# Minibinder edits against a Bradyrhizobium HTH cro/C1-type domain-containing protein

The target is an HTH cro/C1-type domain-containing protein from Bradyrhizobium, or possibly one domain of it.

Target sequence: MSELRAATRQPTARTGIIEFDGARGIVSIPCTISDVSGTGARLKLDWSLSFPKEAALIFADGLRKPCRVAWQKRRLLGVAFADGVASLDEQALMMTEAEQALHRQHIGAQVRGAREARGYTELQIANFIGVSPDYVSRAENGEVSIPLHQLTHIADLLLVDLDSLVAGPPSIGLPTASEVELAAE

Starting minibinder: STDPDPLNLAAMADLLLSPDEEIRRSNARNVRENIDGIRRKVEEYRQKDPALYEEMKKLVAEQLAQ

All structures and binding effects here, however plausible, are computed rather than measured.

## Helix 1 of the binder

With Leu15→Ala, the binder is predicted to be far weaker than the template, meaning the best design so far, here the starting one. Leu15 rests against the target's Phe20 and Leu49, whereas the alanine design has no reliable placement on the target. A methyl group probably cannot cover the hydrophobic patch that leucine buries.

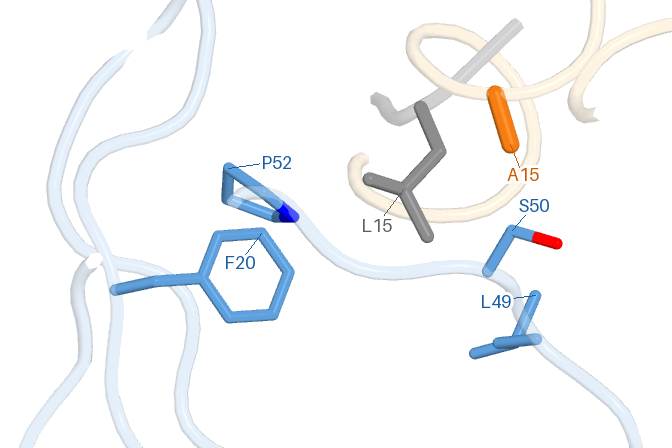
Leu15→Ala near target Phe20, Leu49, Ser50 and Pro52, with the old side chain in gray, the new one in orange and target residues in blue. Dashes in these pictures mark polar contacts in a single prediction; the description keeps to bonds found in a majority of the models.

Once Pro4→Ile is introduced, the modelled interaction with the target weakens. Pro4 only grazes the target's Pro30 and Asp46. Isoleucine instead lies against target Trp47, while binder Asn30 loses its hydrogen bond to target Ser50. The new nonpolar contact may come at the price of shifting the binder, and the template keeps its proline.

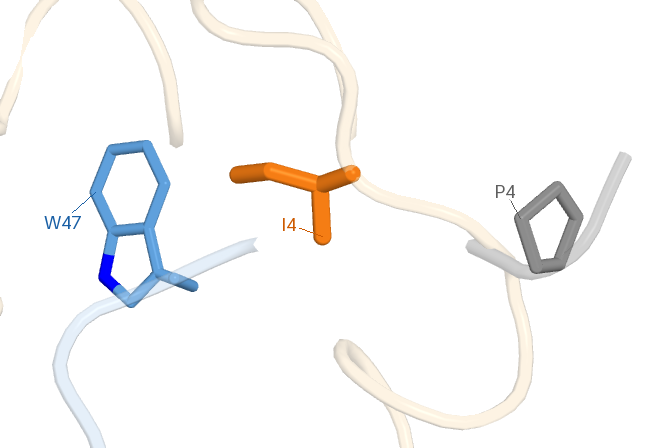
Pro4→Ile beside target Trp47, with the old binder superimposed on the new pose.

The Leu17→Pro mutant shows greatly diminished predicted binding. Leu17 makes only glancing contact with the target's Ala23 and Arg24, yet with proline the complex cannot be modelled with confidence. Proline lacks a backbone amide hydrogen and restricts the chain's shape, so it may distort this part of helix 1, close to the binder's contact residues Asp14 and Leu15.

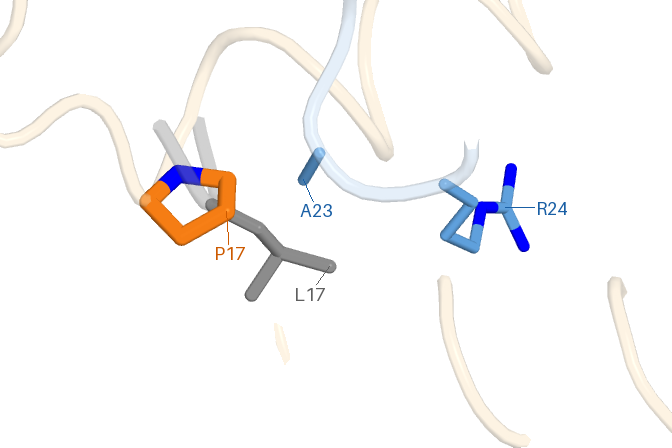
Leu17→Pro beside target Ala23 and Arg24.

## Helix 2 and the target loop around Ser50

For the Asn27→Leu variant, computed affinity is much lower than the template's. Asn27 sits against the target's Ser50 and hydrogen-bonds to its backbone; the leucine design finds no convincing binding position. Leucine is similar in size but has no polar group, so it would likely cover that backbone without satisfying it.

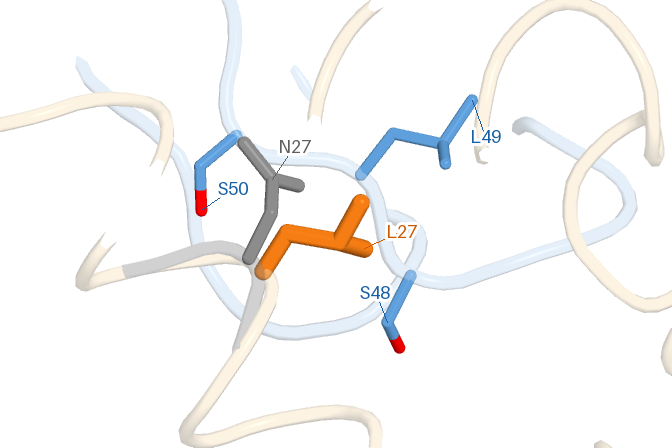
Asn27→Leu near target Ser48, Leu49 and Ser50, with the variant superimposed on the earlier design's pose.

Ile23→Leu likely makes a tighter binder than the template. Isoleucine just brushes the target's Ser50, Phe51 and Pro52, while leucine settles against all three. The two are isomers, but leucine branches farther from the backbone, which seems to put its bulk within reach of this loop. It is also generally more comfortable in a helix. This design becomes the template.

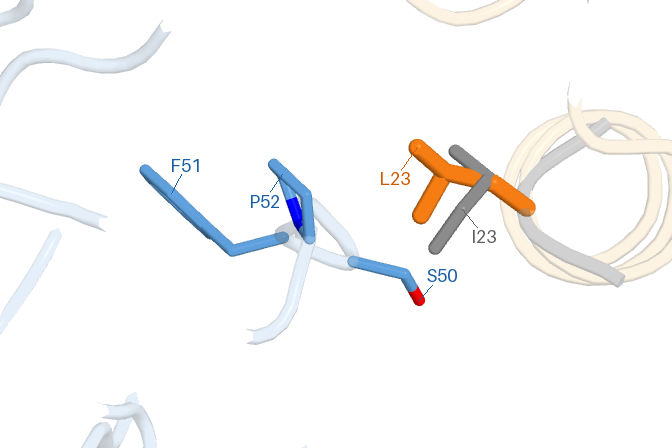
Ile23→Leu beside target Ser50, Phe51 and Pro52.

## Helices 2 and 3

If Glu55→Ala is made, the template is expected to remain the better binder by a wide margin. Glu55, in helix 3, forms a salt bridge with the target's Arg24, and alanine makes no lasting contact. Binder Leu7 and Asn8 also lose their contacts with target Pro30 and Trp47, respectively. The charge pair may therefore help hold the whole binder in position.

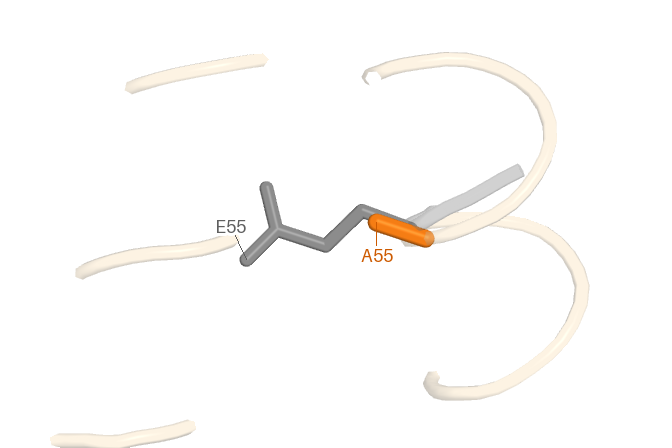
Glu55→Ala, with the old binder superimposed on the new pose and no target residue close enough to draw.

When Glu54→Ala and Gln63→Ser are introduced together, the predicted interaction strengthens. Neither helix 3 position touches the target consistently, before or after, so the contacts do not explain the gain, and it cannot be assigned to either edit alone. Both pass into the template.

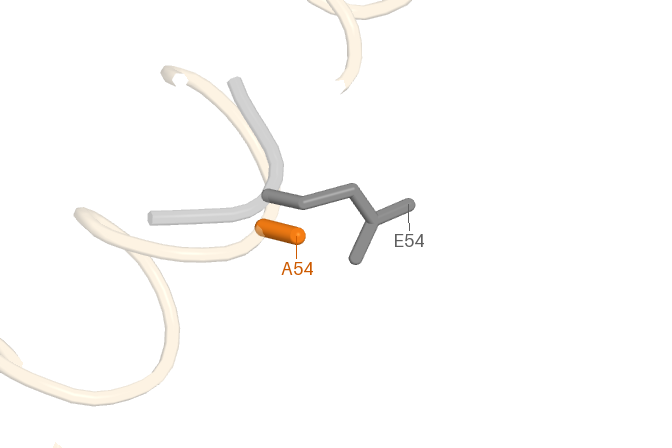
Glu54→Ala, with no target residue close enough to draw.

In the Leu23→Ala mutant, modelled binding is sharply reduced. The leucine's fit against target Ser50, Phe51 and Pro52 gives way to a complex whose arrangement is uncertain. Alanine also suits helices, so the result suggests that position 23 needs enough nonpolar bulk to reach the loop.

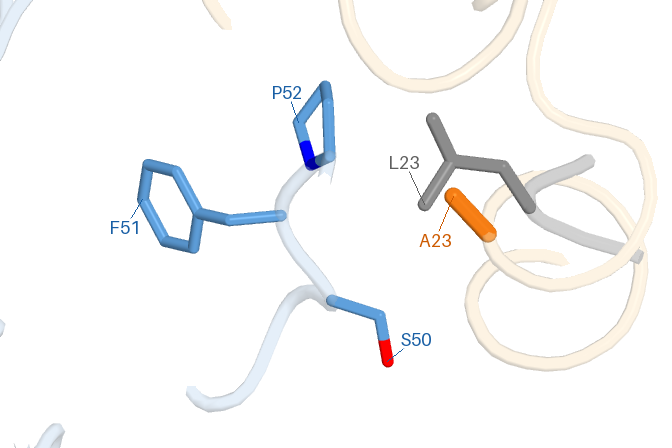
Leu23→Ala beside target Ser50, Phe51 and Pro52.

The variant with Asn30→Tyr and Glu55→Asp has far lower predicted affinity than the template. Asn30 leans on the target's Ser48 and hydrogen-bonds to its backbone and to Ser50. Tyrosine spreads over target Trp47, Ser48 and Leu49 but makes neither bond, and the shorter Asp55 retains the salt bridge to target Arg24. Elsewhere, binder Ile38 leaves target Trp47, and binder Asp5 is no longer close to the like-charged target Asp46. The lost hydrogen bonds are a plausible cause, although the two edits are not separated.

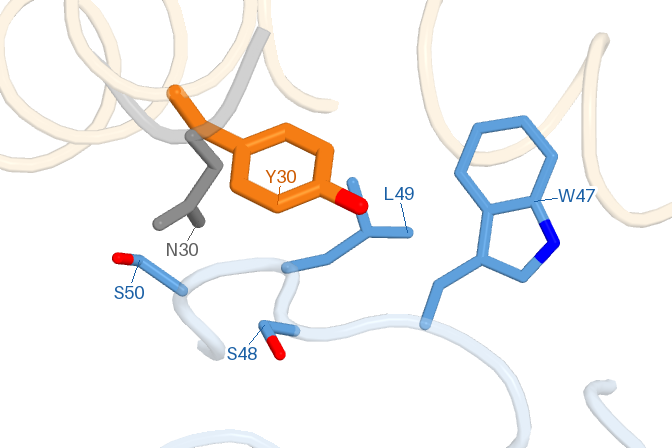
Asn30→Tyr beside target Trp47, Ser48, Leu49 and Ser50.

## Helices 1 and 2 along the target's strands and loops

Ala11→Gly likely leaves the binder about as tight as the template. Alanine's methyl group meets the target's Ile29, whereas glycine only skims target Val27 and Ile29. This small contact appears to contribute little. With no clear gain, the template keeps alanine.

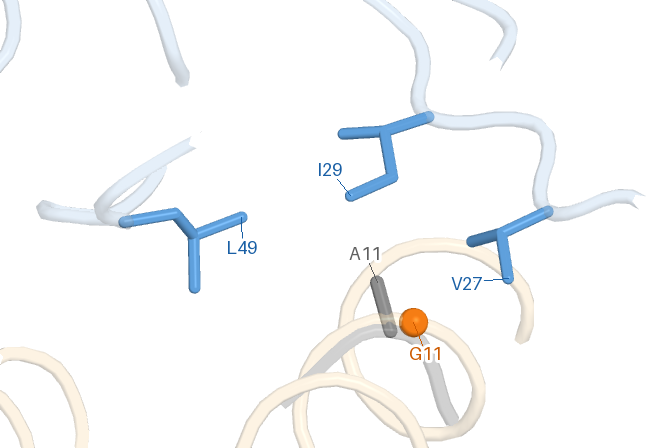
Ala11→Gly near target Val27, Ile29 and Leu49.

If Asp5→Phe and Asn27→His are combined, the template is predicted to bind much better than the resulting design. Phenylalanine removes a negative charge that lies near the target's Asp46, while histidine replaces the amide that bonds to the backbone of target Ser50. No dependable model of the complex emerges. The earlier leucine result makes position 27 a suspect, since a histidine ring may not reproduce asparagine's bonding geometry, but Phe5 could also be responsible.

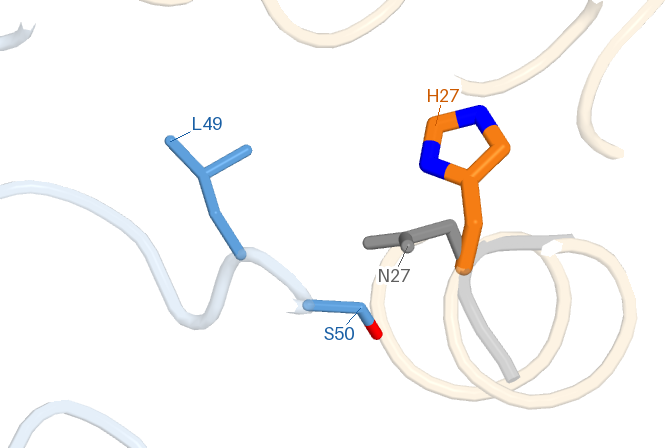
Asn27→His beside target Leu49 and Ser50.

Once Leu16→Ala is introduced, the computed interaction weakens greatly. Neither residue has a persistent target contact, but the neighbours change: binder Asp14, Leu15 and Leu17 lose their packing against target Val27, Leu49 and Arg24, respectively. Binder Asp5 and Asn34 gain contacts with target Pro30 and Trp47, and binder Lys58 comes near the like-charged target Arg24. Leu16 probably supports the binder's own fold and so positions the residues that do touch the target.

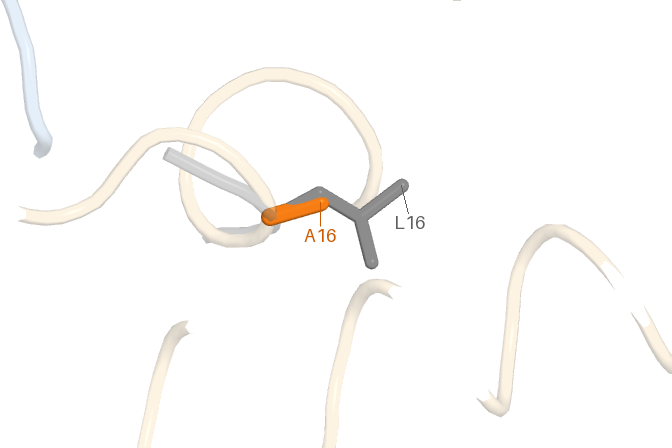
Leu16→Ala, with no target residue close enough to draw.

The Leu9→Arg mutant has heavily diminished predicted binding. Leu9 lies against the target's Trp47, and with arginine the binder's position becomes uncertain. Arginine can stack on tryptophan, but its long, charged side chain seems a poor substitute for a compact hydrophobic one here.

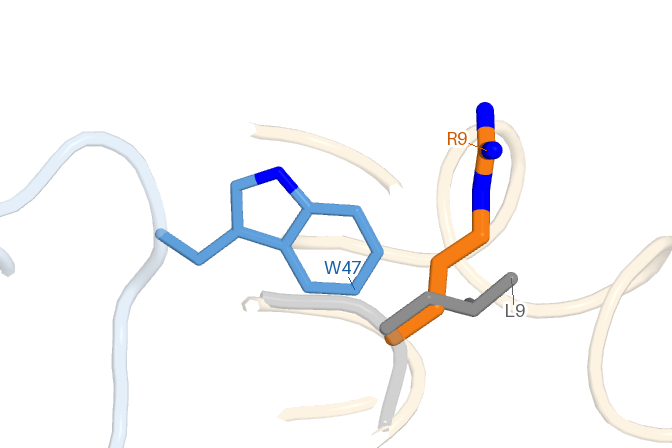
Leu9→Arg beside target Trp47.

For the Pro6→Tyr variant, predicted affinity is higher than the template's. Neither proline nor tyrosine stays in contact with the target. However, binder Pro4 now rests on target Pro30, and binder Asp5 is no longer close to target Asp46. Replacing the rigid proline may let the start of helix 1 adjust, improving packing and easing the repulsion between the aspartates. The edit joins the template.

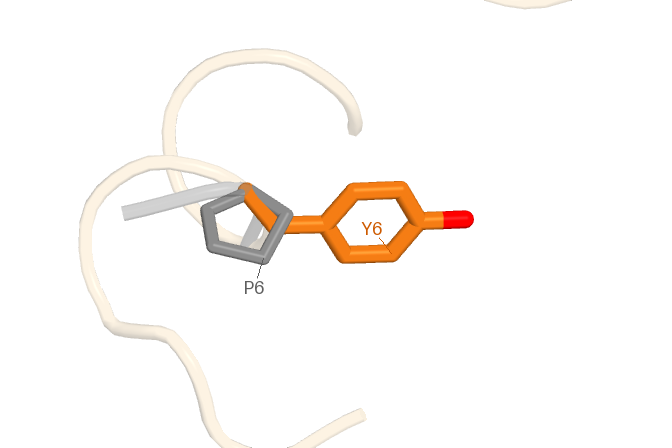
Pro6→Tyr, with no target residue close enough to draw.

Leu9→Arg, now on the template carrying Tyr6, likely makes a far looser binder. This time arginine is modelled against the target's Trp47, as leucine is, but binder Glu55 loses its salt bridge to target Arg24. The similar outcome on two templates suggests that merely touching the tryptophan is not enough, and that leucine's shape and nonpolar character matter.

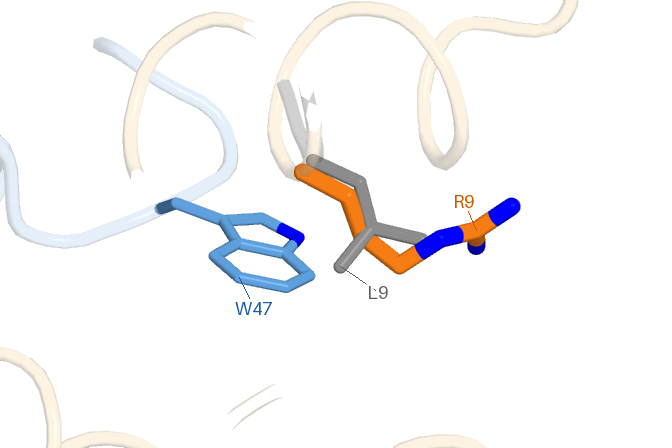
Leu9→Arg beside target Trp47.

If Leu9→Gly and Asn30→Gly are both made, the design is expected to fall far short of the template as a binder. The edits remove the side chain that covers target Trp47 and the one that hydrogen-bonds to target Ser48 and Ser50, and no well-defined complex remains. Glycine also tends to destabilize helices, so lost contacts or a looser fold, at either position, could account for the result.

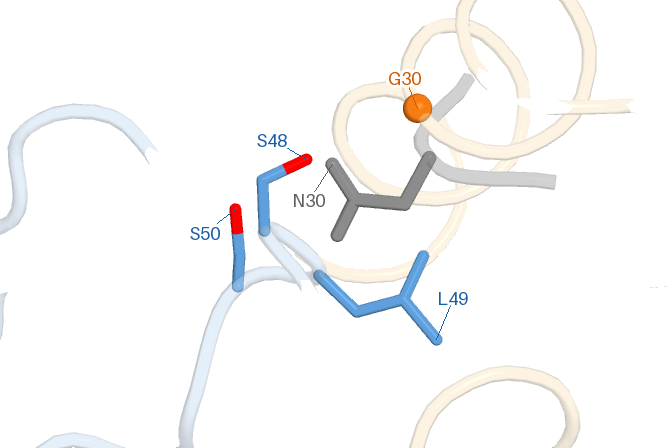
Asn30→Gly near target Ser48, Leu49 and Ser50.

Once Leu17→Val is introduced, the predicted interaction persists essentially unaltered. In the current template Leu17 lies against the target's Arg24, while the shorter valine only grazes target Ala23 and Arg24. That packing seems dispensable, which supports the idea that proline's earlier effect comes from the backbone. The template retains leucine.

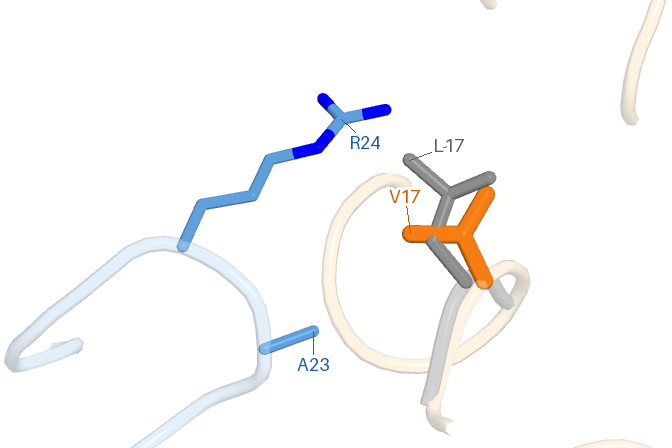
Leu17→Val beside target Ala23 and Arg24.

In the mutant with Leu17→Ala and Leu23→Phe, computed binding is greatly diminished. Ala17 keeps only a faint contact with target Ala23, while Phe23 meets target Ser50, Phe51 and Pro52 just as leucine does. Binder Met12 gains a contact with target Trp47, but binder Lys41 loses one. Binder Asn30 no longer packs against target Ser48, and the salt bridge from binder Glu55 to target Arg24 disappears. The larger ring may push the binder out of register, although a cost from Ala17 cannot be excluded.

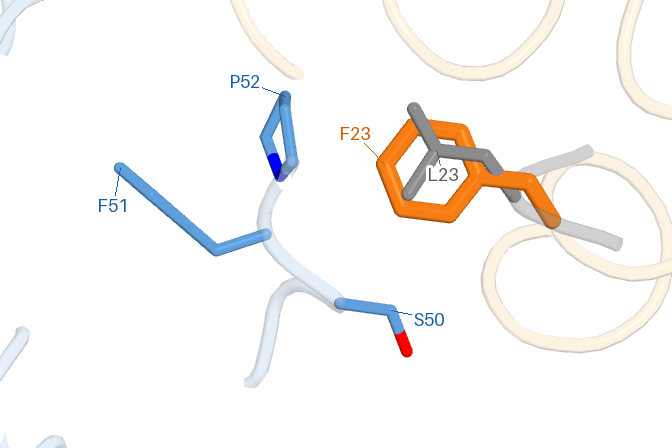
Leu23→Phe beside target Ser50, Phe51 and Pro52.

## The interface as a whole

The best design overall carries Pro6→Tyr, Ile23→Leu, Glu54→Ala and Gln63→Ser. It is predicted to bind far better than the starting design, and its interface is modelled with confidence.

Final minibinder: STDPDYLNLAAMADLLLSPDEELRRSNARNVRENIDGIRRKVEEYRQKDPALYAEMKKLVAESLAQ

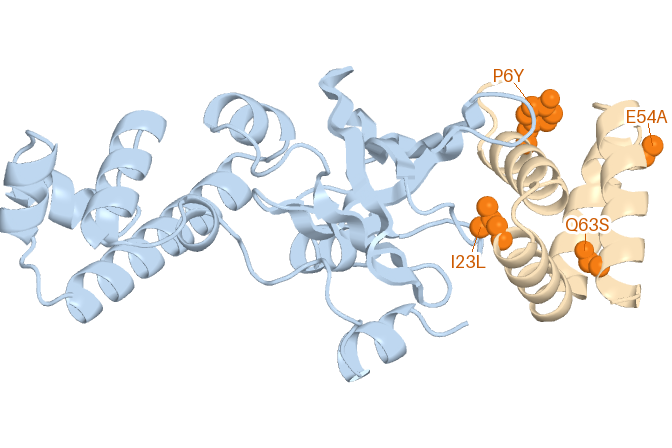
The final complex, with the target in pale blue, the binder in pale orange and the side chains that differ from the start as orange spheres.

The predictions favor three leucines on the binder's contact face: Leu9 against target Trp47, Leu15 against target Phe20 and Leu49, and Leu23 against target Ser50, Phe51 and Pro52. They also favor small amides at binder positions 27 and 30, which hydrogen-bond to the target loop at Ser48 and Ser50, though position 30 is only changed alongside other edits. An acidic residue at binder position 55 is preferred opposite target Arg24. Binder Met12, Asp14 and Ser26 add further contacts, but their importance is untested.

Away from direct contact, the models prefer leucine to alanine at binder position 16, tyrosine to proline at 6, and Ala54 and Ser63 as a pair. They tolerate glycine at 11 and valine at 17. They argue against isoleucine at 4, arginine at 9, proline at 17, alanine at 15, 23 or 55, and exchanging the asparagines' hydrogen bonds for nonpolar bulk.